Replacements in a nanobody directed at a DUF1476 protein

The target was a DUF1476 domain-containing protein from Methylobacterium.

Target sequence: MLKAFEERERAAELLFVRGEEMRFAAHCYAVRSLAAYAMRKLGVDGQTSEAYARALIATLIEGVADDEALITRVQADLAANGVDVPLAELRIELMRSTAQTAGAAGLMSAELNQSSRSQPVV

Starting nanobody, numbered sequentially along the chain: QVQLVESGGGLVQAGGSLRLSCAASERTFRHLAMGWFRQAPGKEREFVAAIDPLGDLTDYADSVKGRFTISRDNNKNTISLQMNSLKPEDTAVYYCAAARSLLGIRAEKNYDHWGQGTQVTVSS

The predicted pose of the binder on its target:
């Protein structure tokens, strides 16, 4: 009884952690897509684009930035390089990337749930 | 507000080495690209080196490439410039600067905060 309770509690903790990891990963992918979008406007090489994306994601990981802070920073970085992009355009691009990533994350969750439900038939 | 303090300047013979250090006063240092600039008497301030917030990407002026190395320690809120094989033309006041962006760009207009500078003099 005690052992079965501990296993059930451990399983619930793993599912919660997995869900949070997937949501965070999806958000990071959306932010990475925004970074790539911005860096294409500058015409920088792949190394520079990847370094920018990593730096932008780092501000998210440290809890410094919400989405408005992120797009504002991207706008400023583009302006510093002589490219003016309206904040609304960057907001739309982040929203588009978030929707695409959320769709992919939802599909992965459905596949995992489907796999889990298939097992109990045995 | 970020405050930047340079140290490590001095007099050195040609061919010698110096290590410059720049201490930042705030934890936000970790989110800033950083750079070193220099100004010789009667000349405009020029780009020397830049480093991105994570230390993954560095950039150098052609005149110092292969001789100078920029690095950062985000736990100590410092950046450093290791200067090897120094030449008389490296004589200048060296400034540490913090960018307003995540990109370590060469244009000084993109750096919002500047140190007071440290003198480097290379004798022939």
């Amino acid at each position: 009884m005690l052992k079965a309770f501990e296993e059930r509690e451990r399983a619930a903790e793993l599912l919660f952690v997995r869900g949070e990891e997937m949501r965070f990963a999806a958000h990071c992918y959306a932010v990475r897509s925004l970074a790539a979008y911005a860096m294409r406007k500058l015409g920088v090489d792949g190394q520079t684009s990847e370094a920018y994306a990593r730096a932008l994601i780092a501000t998210l990981i440290e809890g410094v930035a919400d989405d408005e802070a992120l797009i504002t920073r991207v706008q400023a970085d583009l302006a510093a390089n002589g490219v003016d992009v309206p904040l609304a355009e960057l907001r739309i691009e982040l929203m588009r990337s978030t929707a695409q990533t959320a769709g992919a994350a939802g599909l992965m969750s459905a596949e995992l749930n489907q796999s889990s439900r298939s097992q109990p038939v045995v | 507000q970020v405050q930047l303090v340079e140290s490590g300047g001095g007099l050195v013979q040609a061919g010698g080495s110096l290590r410059l250090s720049c201490a930042a006063s705030e934890r936000t240092f970790r989110h800033l690209a950083m750079g070193w600039f220099r100004q010789a008497p009667g000349k405009e301030r020029e780009f020397v080196a830049a480093i991105d917030p994570l230390g993954d990407l560095t950039d150098y002026a052609d005149s110092v490439k292969g001789r100078f190395t920029i690095s950062r320690d985000n736990n100590k809120n410092t950046i450093s410039l290791q200067m090897n094989s120094l030449k008389p033309e490296d004589t200048a006041v060296y400034y540490c600067a913090a960018a307003r962006s995540l990109l370590g760009i060469r244009a000084e207009k993109n750096y919002d905060h500047w140190g007071q500078g440290t003198q480097v003099t290379v004798s022939s």

All structures and effects described here were predicted by computation, and none was measured.

The first candidate carried L54K+L103E. In the binder, L54 of CDR2 lay against target R54, A55 and A58, and L103 of CDR3 against target M39 and Y52. The pair was predicted to be harmful, and the starting sequence remained the working design. No reliable pose emerged. Both replacements put charge where leucine had made largely nonpolar contacts, so either could have been responsible.

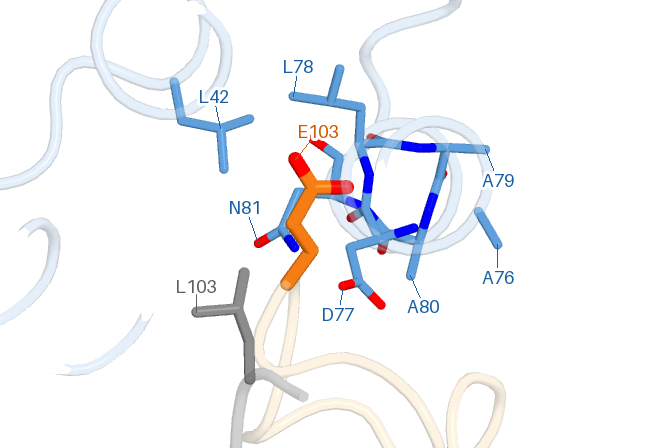
L103E laid onto the earlier pose near target L42, D77 and N81, with the old side chain gray, the new one orange and target residues blue. Dashes in these pictures mark polar contacts in a single prediction; the description keeps to bonds found in a majority of the models.

In D52N+L102I, the binder's D52 only grazed target A51, whereas L102 nestled among target Y52, A55, L56 and R73 and made a backbone hydrogen bond to D77. This candidate was computed to be unfavorable and was set aside. It could not be placed with confidence. Isoleucine branches closer to the backbone than leucine and may have fitted poorly, although the lost charge at binder position 52 could also have mattered.

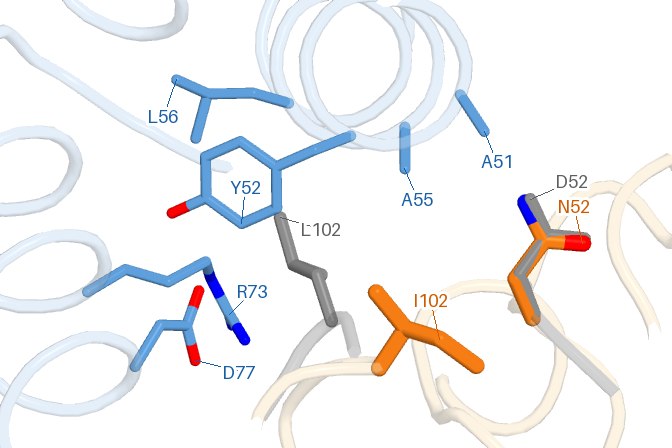
L102I and D52N laid onto the earlier pose, with target A51, Y52, A55, L56, R73 and D77.

S101L+I105S altered two CDR3 residues: S101 rested on target D77, and I105 brushed A80 and N81. The combination was predicted to be very helpful and became the working design. L101 spread across target A76, D77 and A80, S105 made no lasting contact, and binder R30 gained a salt bridge to target E62. Covering two helical alanines with leucine was a plausible source of the gain, but neither replacement was tested alone.

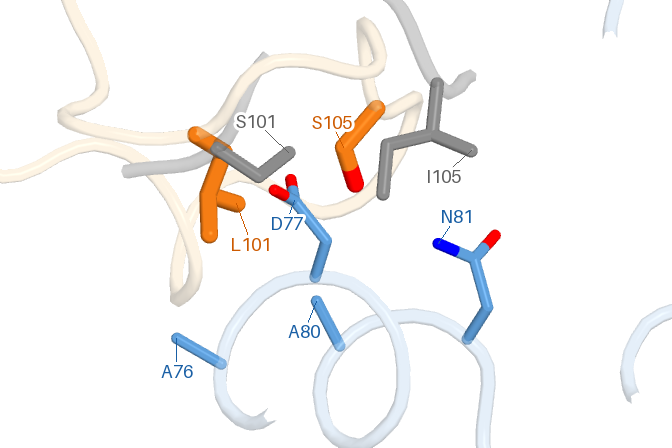
S101L and I105S, with target A76, D77, A80 and N81.

Next came A33S+G104I, in CDR1 and CDR3, where neither original residue touched the target consistently. The result was computed to be favorable, and both replacements joined the working design. The new side chains also made no steady contact, so the interface did not explain the improvement. An effect on loop shape was one possibility.

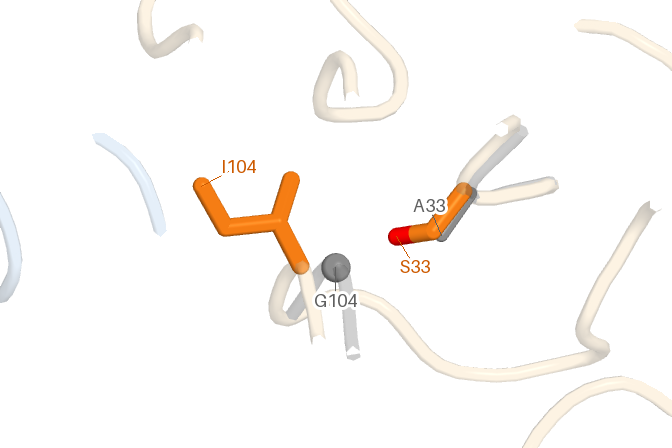
G104I and A33S, with no target residue close enough to be drawn.

H31F+S33T changed CDR1. Binder H31 lay against target T59 and E62 and hydrogen bonded to E62, while S33 had no regular partner. The pair was predicted to be harmless but offered no advantage and was not kept. F31 touched target A58, T59, E62 and V64 and made a backbone hydrogen bond to R73, while T33 stayed clear of the target. The broader contact may have offset the lost bond to E62.

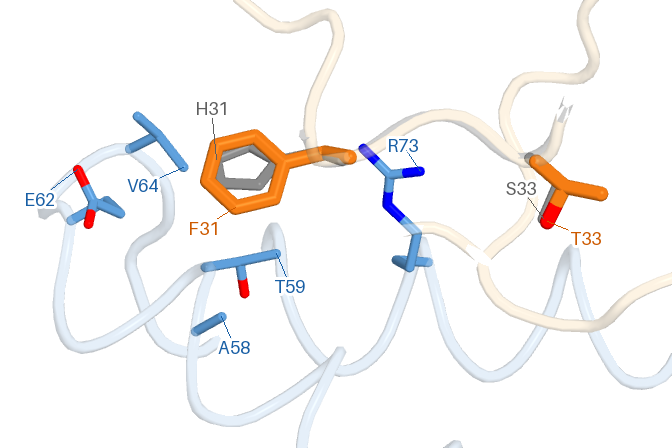
H31F and S33T, with target A58, T59, E62, V64 and R73.

H31F+R100G combined the same histidine replacement with removal of a CDR3 arginine that barely reached target R73. The computed effect was unfavorable, leaving the working design unchanged. F31 again covered target A58, T59, E62 and V64, and the backbones of G100 and L103 hydrogen bonded to target R73 and D77, respectively. Binder N110, however, lost its hold on target A80. Glycine may have loosened CDR3 at a cost the new bonds did not repay.

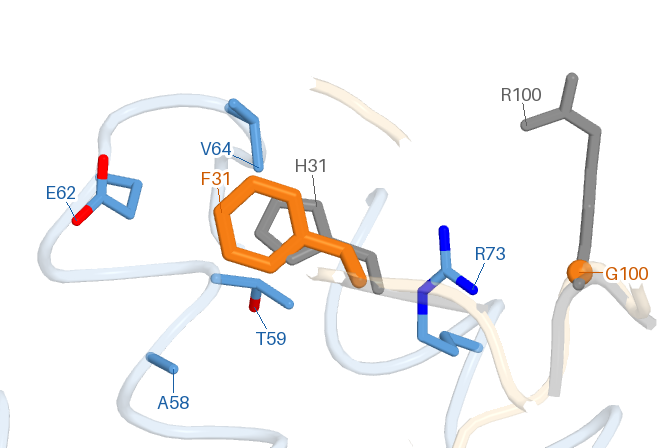
H31F and R100G, with target A58, T59, E62, V64 and R73.

In H31F+L32Y, the histidine beside target T59 and E62 was replaced together with its neighbor L32, which had no stable target contact. This candidate was predicted to be neutral and was not adopted. F31 made the same contacts as in H31F+S33T, and Y32 made none that lasted. Binder L103 gained a backbone hydrogen bond to target D77, but R30 no longer packed against target E62, and R100 approached the like-charged target R73. Gains and losses apparently balanced.

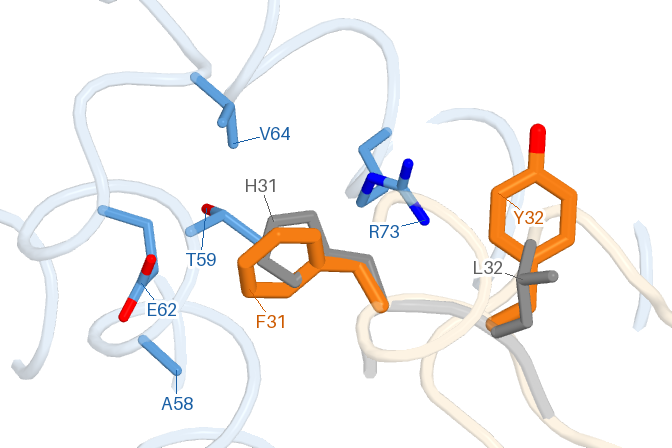
H31F and L32Y, with target A58, T59, E62, V64 and R73.

D52K+N110H reversed the charge of the binder residue skimming target A51 and replaced a CDR3 asparagine that rested on target A80 and hydrogen bonded to its backbone. The prediction was strongly harmful, and the candidate was dropped. No dependable pose was obtained. Lysine may have been unwelcome near target R54, or histidine may have fitted badly against A80.

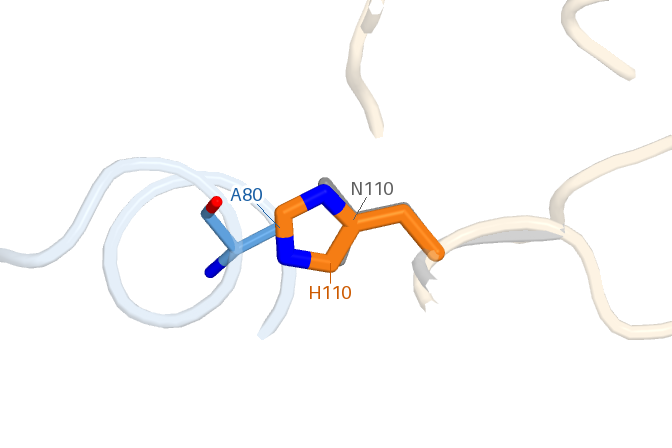
N110H laid onto the earlier pose, with target A80.

H31F+R100Q again replaced the histidine bonded to target E62, along with the arginine at the edge of target R73. It was computed to make little difference, and the working design stood. F31 touched target T59, E62 and V64 and bonded through its backbone to R73, which Q100 only brushed. Binder L103 added contact with target D77, while R30 lost its packing on E62. The charge at position 100 thus seemed dispensable, and the comparison suggested that glycine had been the liability in H31F+R100G.

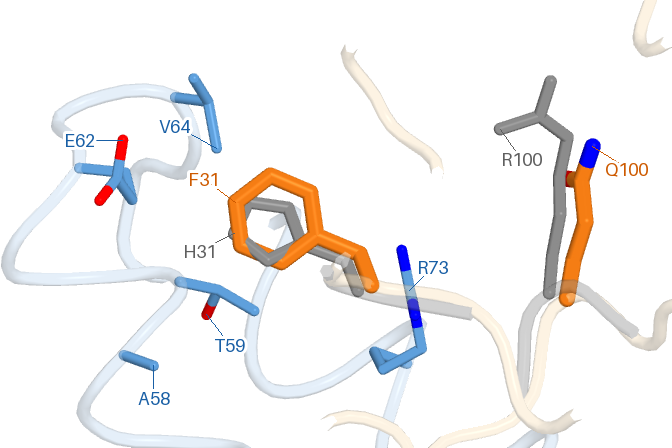
H31F and R100Q, with target A58, T59, E62, V64 and R73.

D56N+N110G addressed two polar contacts. Binder D56, in CDR2, lay on target A51 and formed a salt bridge with R54, and N110 bonded to the backbone of target A80. These replacements were predicted to be harmful and were discarded. N56 had no steady partner, G110 scarcely reached A80, and binder R30 and H31 lost packing contacts. New backbone hydrogen bonds from binder L103 and I104 to target D77 and N81 did not compensate. Neutral asparagine could not keep the salt bridge, which probably contributed.

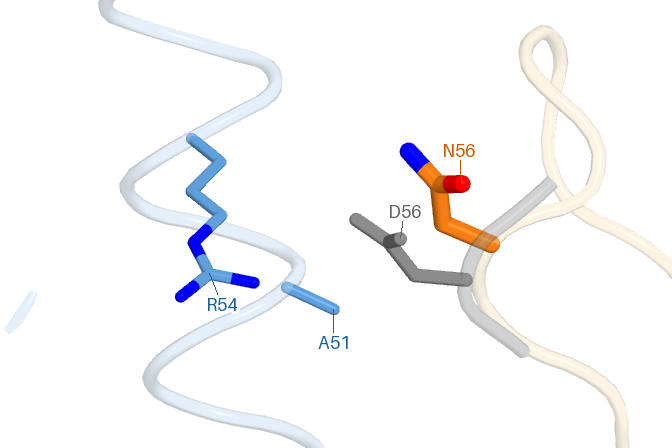
D56N, with target A51 and R54.

In R30W+L57S, the CDR1 arginine had been salt bridged to target E62, and the CDR2 leucine had covered target Q47, T48 and A51. The outcome was computed to be unfavorable, so neither replacement was retained. W30 still touched E62 but could not pair with its charge, and binder H31 lost its bond to E62 as well. S57 barely met target A51. Although binder L103 gained contact with target D77, the losses in two loops probably outweighed it.

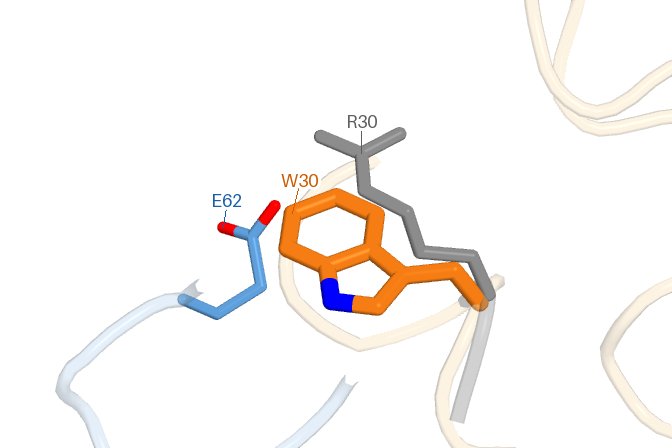
R30W, with target E62.

L57N+L101V replaced two binder leucines, one lying over target Q47, T48 and A51 and the other over A76, D77 and A80. This candidate was predicted to be severely harmful and was rejected. Its pose was too uncertain for contacts to be assigned. Polar asparagine may have served poorly on the first patch, and valine, branched next to the backbone, on the second.

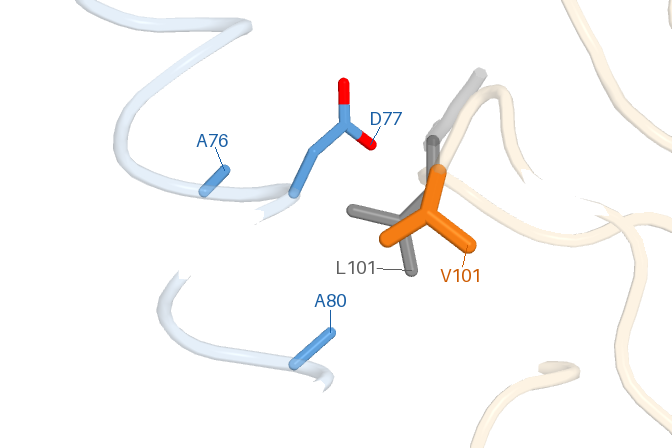
L101V, with target A76, D77 and A80.

H31N+L101G changed the histidine at target T59 and E62 and the leucine spanning target A76, D77 and A80. The pair was computed to be harmless, with no gain to carry forward. N31 kept the contact with T59 and the hydrogen bond to E62, whereas G101 only skimmed target R73 and D77. Binder R100 gained a backbone bond to R73, but N110 left A80 and R30 lost its packing on E62. The contacts did not readily explain this tolerance, which cautioned against crediting L101 alone for the earlier gain.

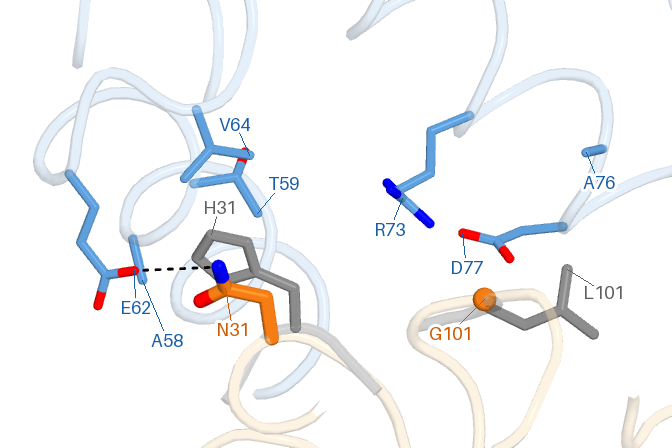
H31N and L101G, with target A58, T59, E62, V64, R73, A76 and D77.

P53A+L102F replaced a CDR2 proline in light contact with target A55 and the leucine set among target Y52, A55, L56 and R73. Its computed effect was strongly unfavorable, and it was not taken further. A53 lost steady contact, yet F102 kept all of leucine's partners and added target T59, and binder H31, R100 and L103 gained backbone hydrogen bonds. The contacts therefore did not account for the result. The ring may have strained a site shaped for leucine, or CDR2 may have needed proline's rigidity.

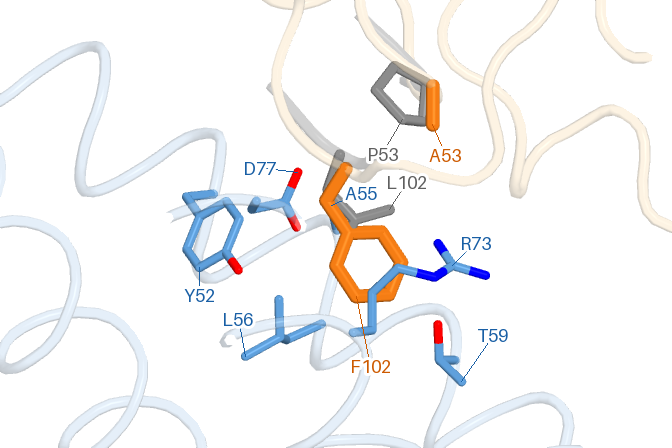
L102F and P53A, with target Y52, A55, L56, T59, R73 and D77.

D52F+L103Y introduced aromatic rings where binder D52 had grazed target A51 and L103 had rested on target M39 and Y52. A large harmful effect was predicted, and the working design was retained. F52 lay against target A51 and Y52. Y103 left target Y52, touched M39, L42, V44, T48 and N81, and hydrogen bonded to N81, while binder H31 lost packing on E62. The wider contact brought no benefit, perhaps because the rings displaced better-fitting interactions.

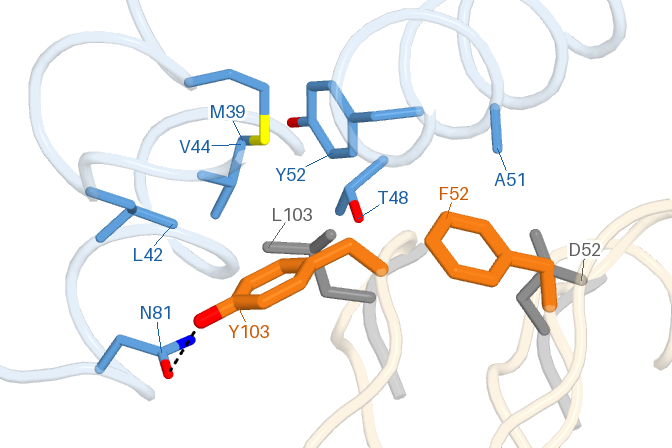
L103Y and D52F, with target M39, L42, V44, T48, A51, Y52 and N81.

L57P+L101I returned to the binder leucines covering target Q47, T48 and A51 and target A76, D77 and A80. It was computed to be highly unfavorable and was abandoned. No credible pose was found. Both new residues were nonpolar, which suggested that shape mattered: proline restricts the backbone, and isoleucine branches beside it as valine does.

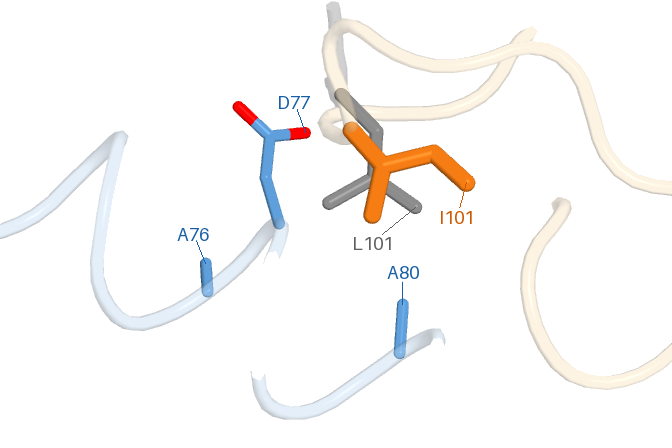
L101I laid onto the earlier pose, with target A76, D77 and A80.

L57V+L103N replaced the binder leucine on target Q47, T48 and A51 and the one on target M39 and Y52. The combination was predicted to be very harmful and was not kept. V57 only brushed T48 and A51, and N103 touched Y52 and D77 but no longer M39. Both side chains apparently fell short of leucine's nonpolar reach.

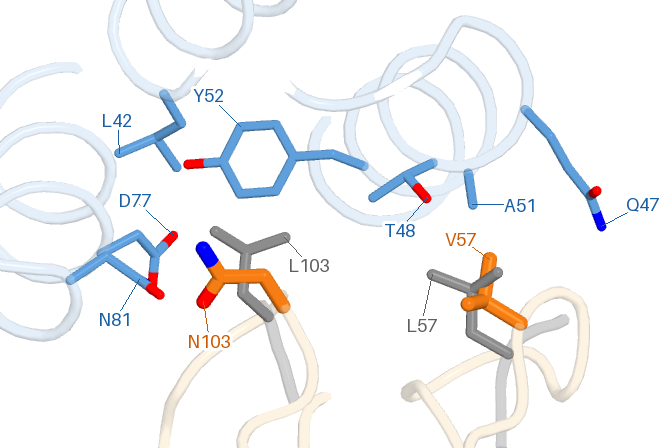
L103N and L57V, with target L42, Q47, T48, A51, Y52, D77 and N81.

The best design overall carried A33S+S101L+G104I+I105S. It had a confidently modelled interface and was predicted to be far more favorable than the starting nanobody.

Final sequence: QVQLVESGGGLVQAGGSLRLSCAASERTFRHLSMGWFRQAPGKEREFVAAIDPLGDLTDYADSVKGRFTISRDNNKNTISLQMNSLKPEDTAVYYCAAARLLLISRAEKNYDHWGQGTQVTVSS

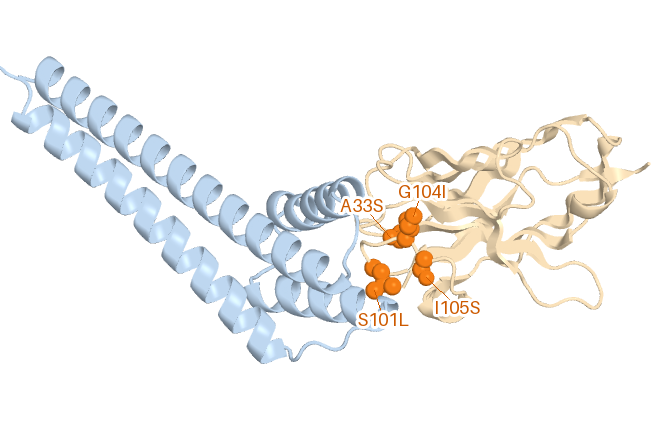
The final complex, with the target pale blue, the binder pale orange and side chains differing from the start shown as orange spheres.

Against this largely helical surface, the predictions favored leucines at binder position 57 over target Q47, T48 and A51, at 102 among Y52, A55, L56 and R73, and at 103 against M39 and Y52. Every candidate that altered one of these fared worse, as did the one altering binder L54 beside target R54 and A55, although replacements always came in pairs. Leucine at 101 covered target A76, D77 and A80 and arrived with the largest gain, together with S105, but glycine was tolerated there in one candidate. S33 and I104 were favored jointly without steady target contact.

Around this core, the predictions favored complementary charges, with binder R30 facing target E62 and binder D56 facing target R54. Binder N110 supplied a hydrogen bond to the backbone of target A80, though its loss was not always costly. Position 31 accepted histidine, asparagine or phenylalanine, and position 100 arginine or glutamine. The computed results argued against charged, shorter, differently branched or aromatic substitutes for the leucines at 57, 102 and 103, and against valine or isoleucine at 101, glycine at 100, or disturbing binder D52 and P53. Additional contacts were not in themselves a sign of a better design.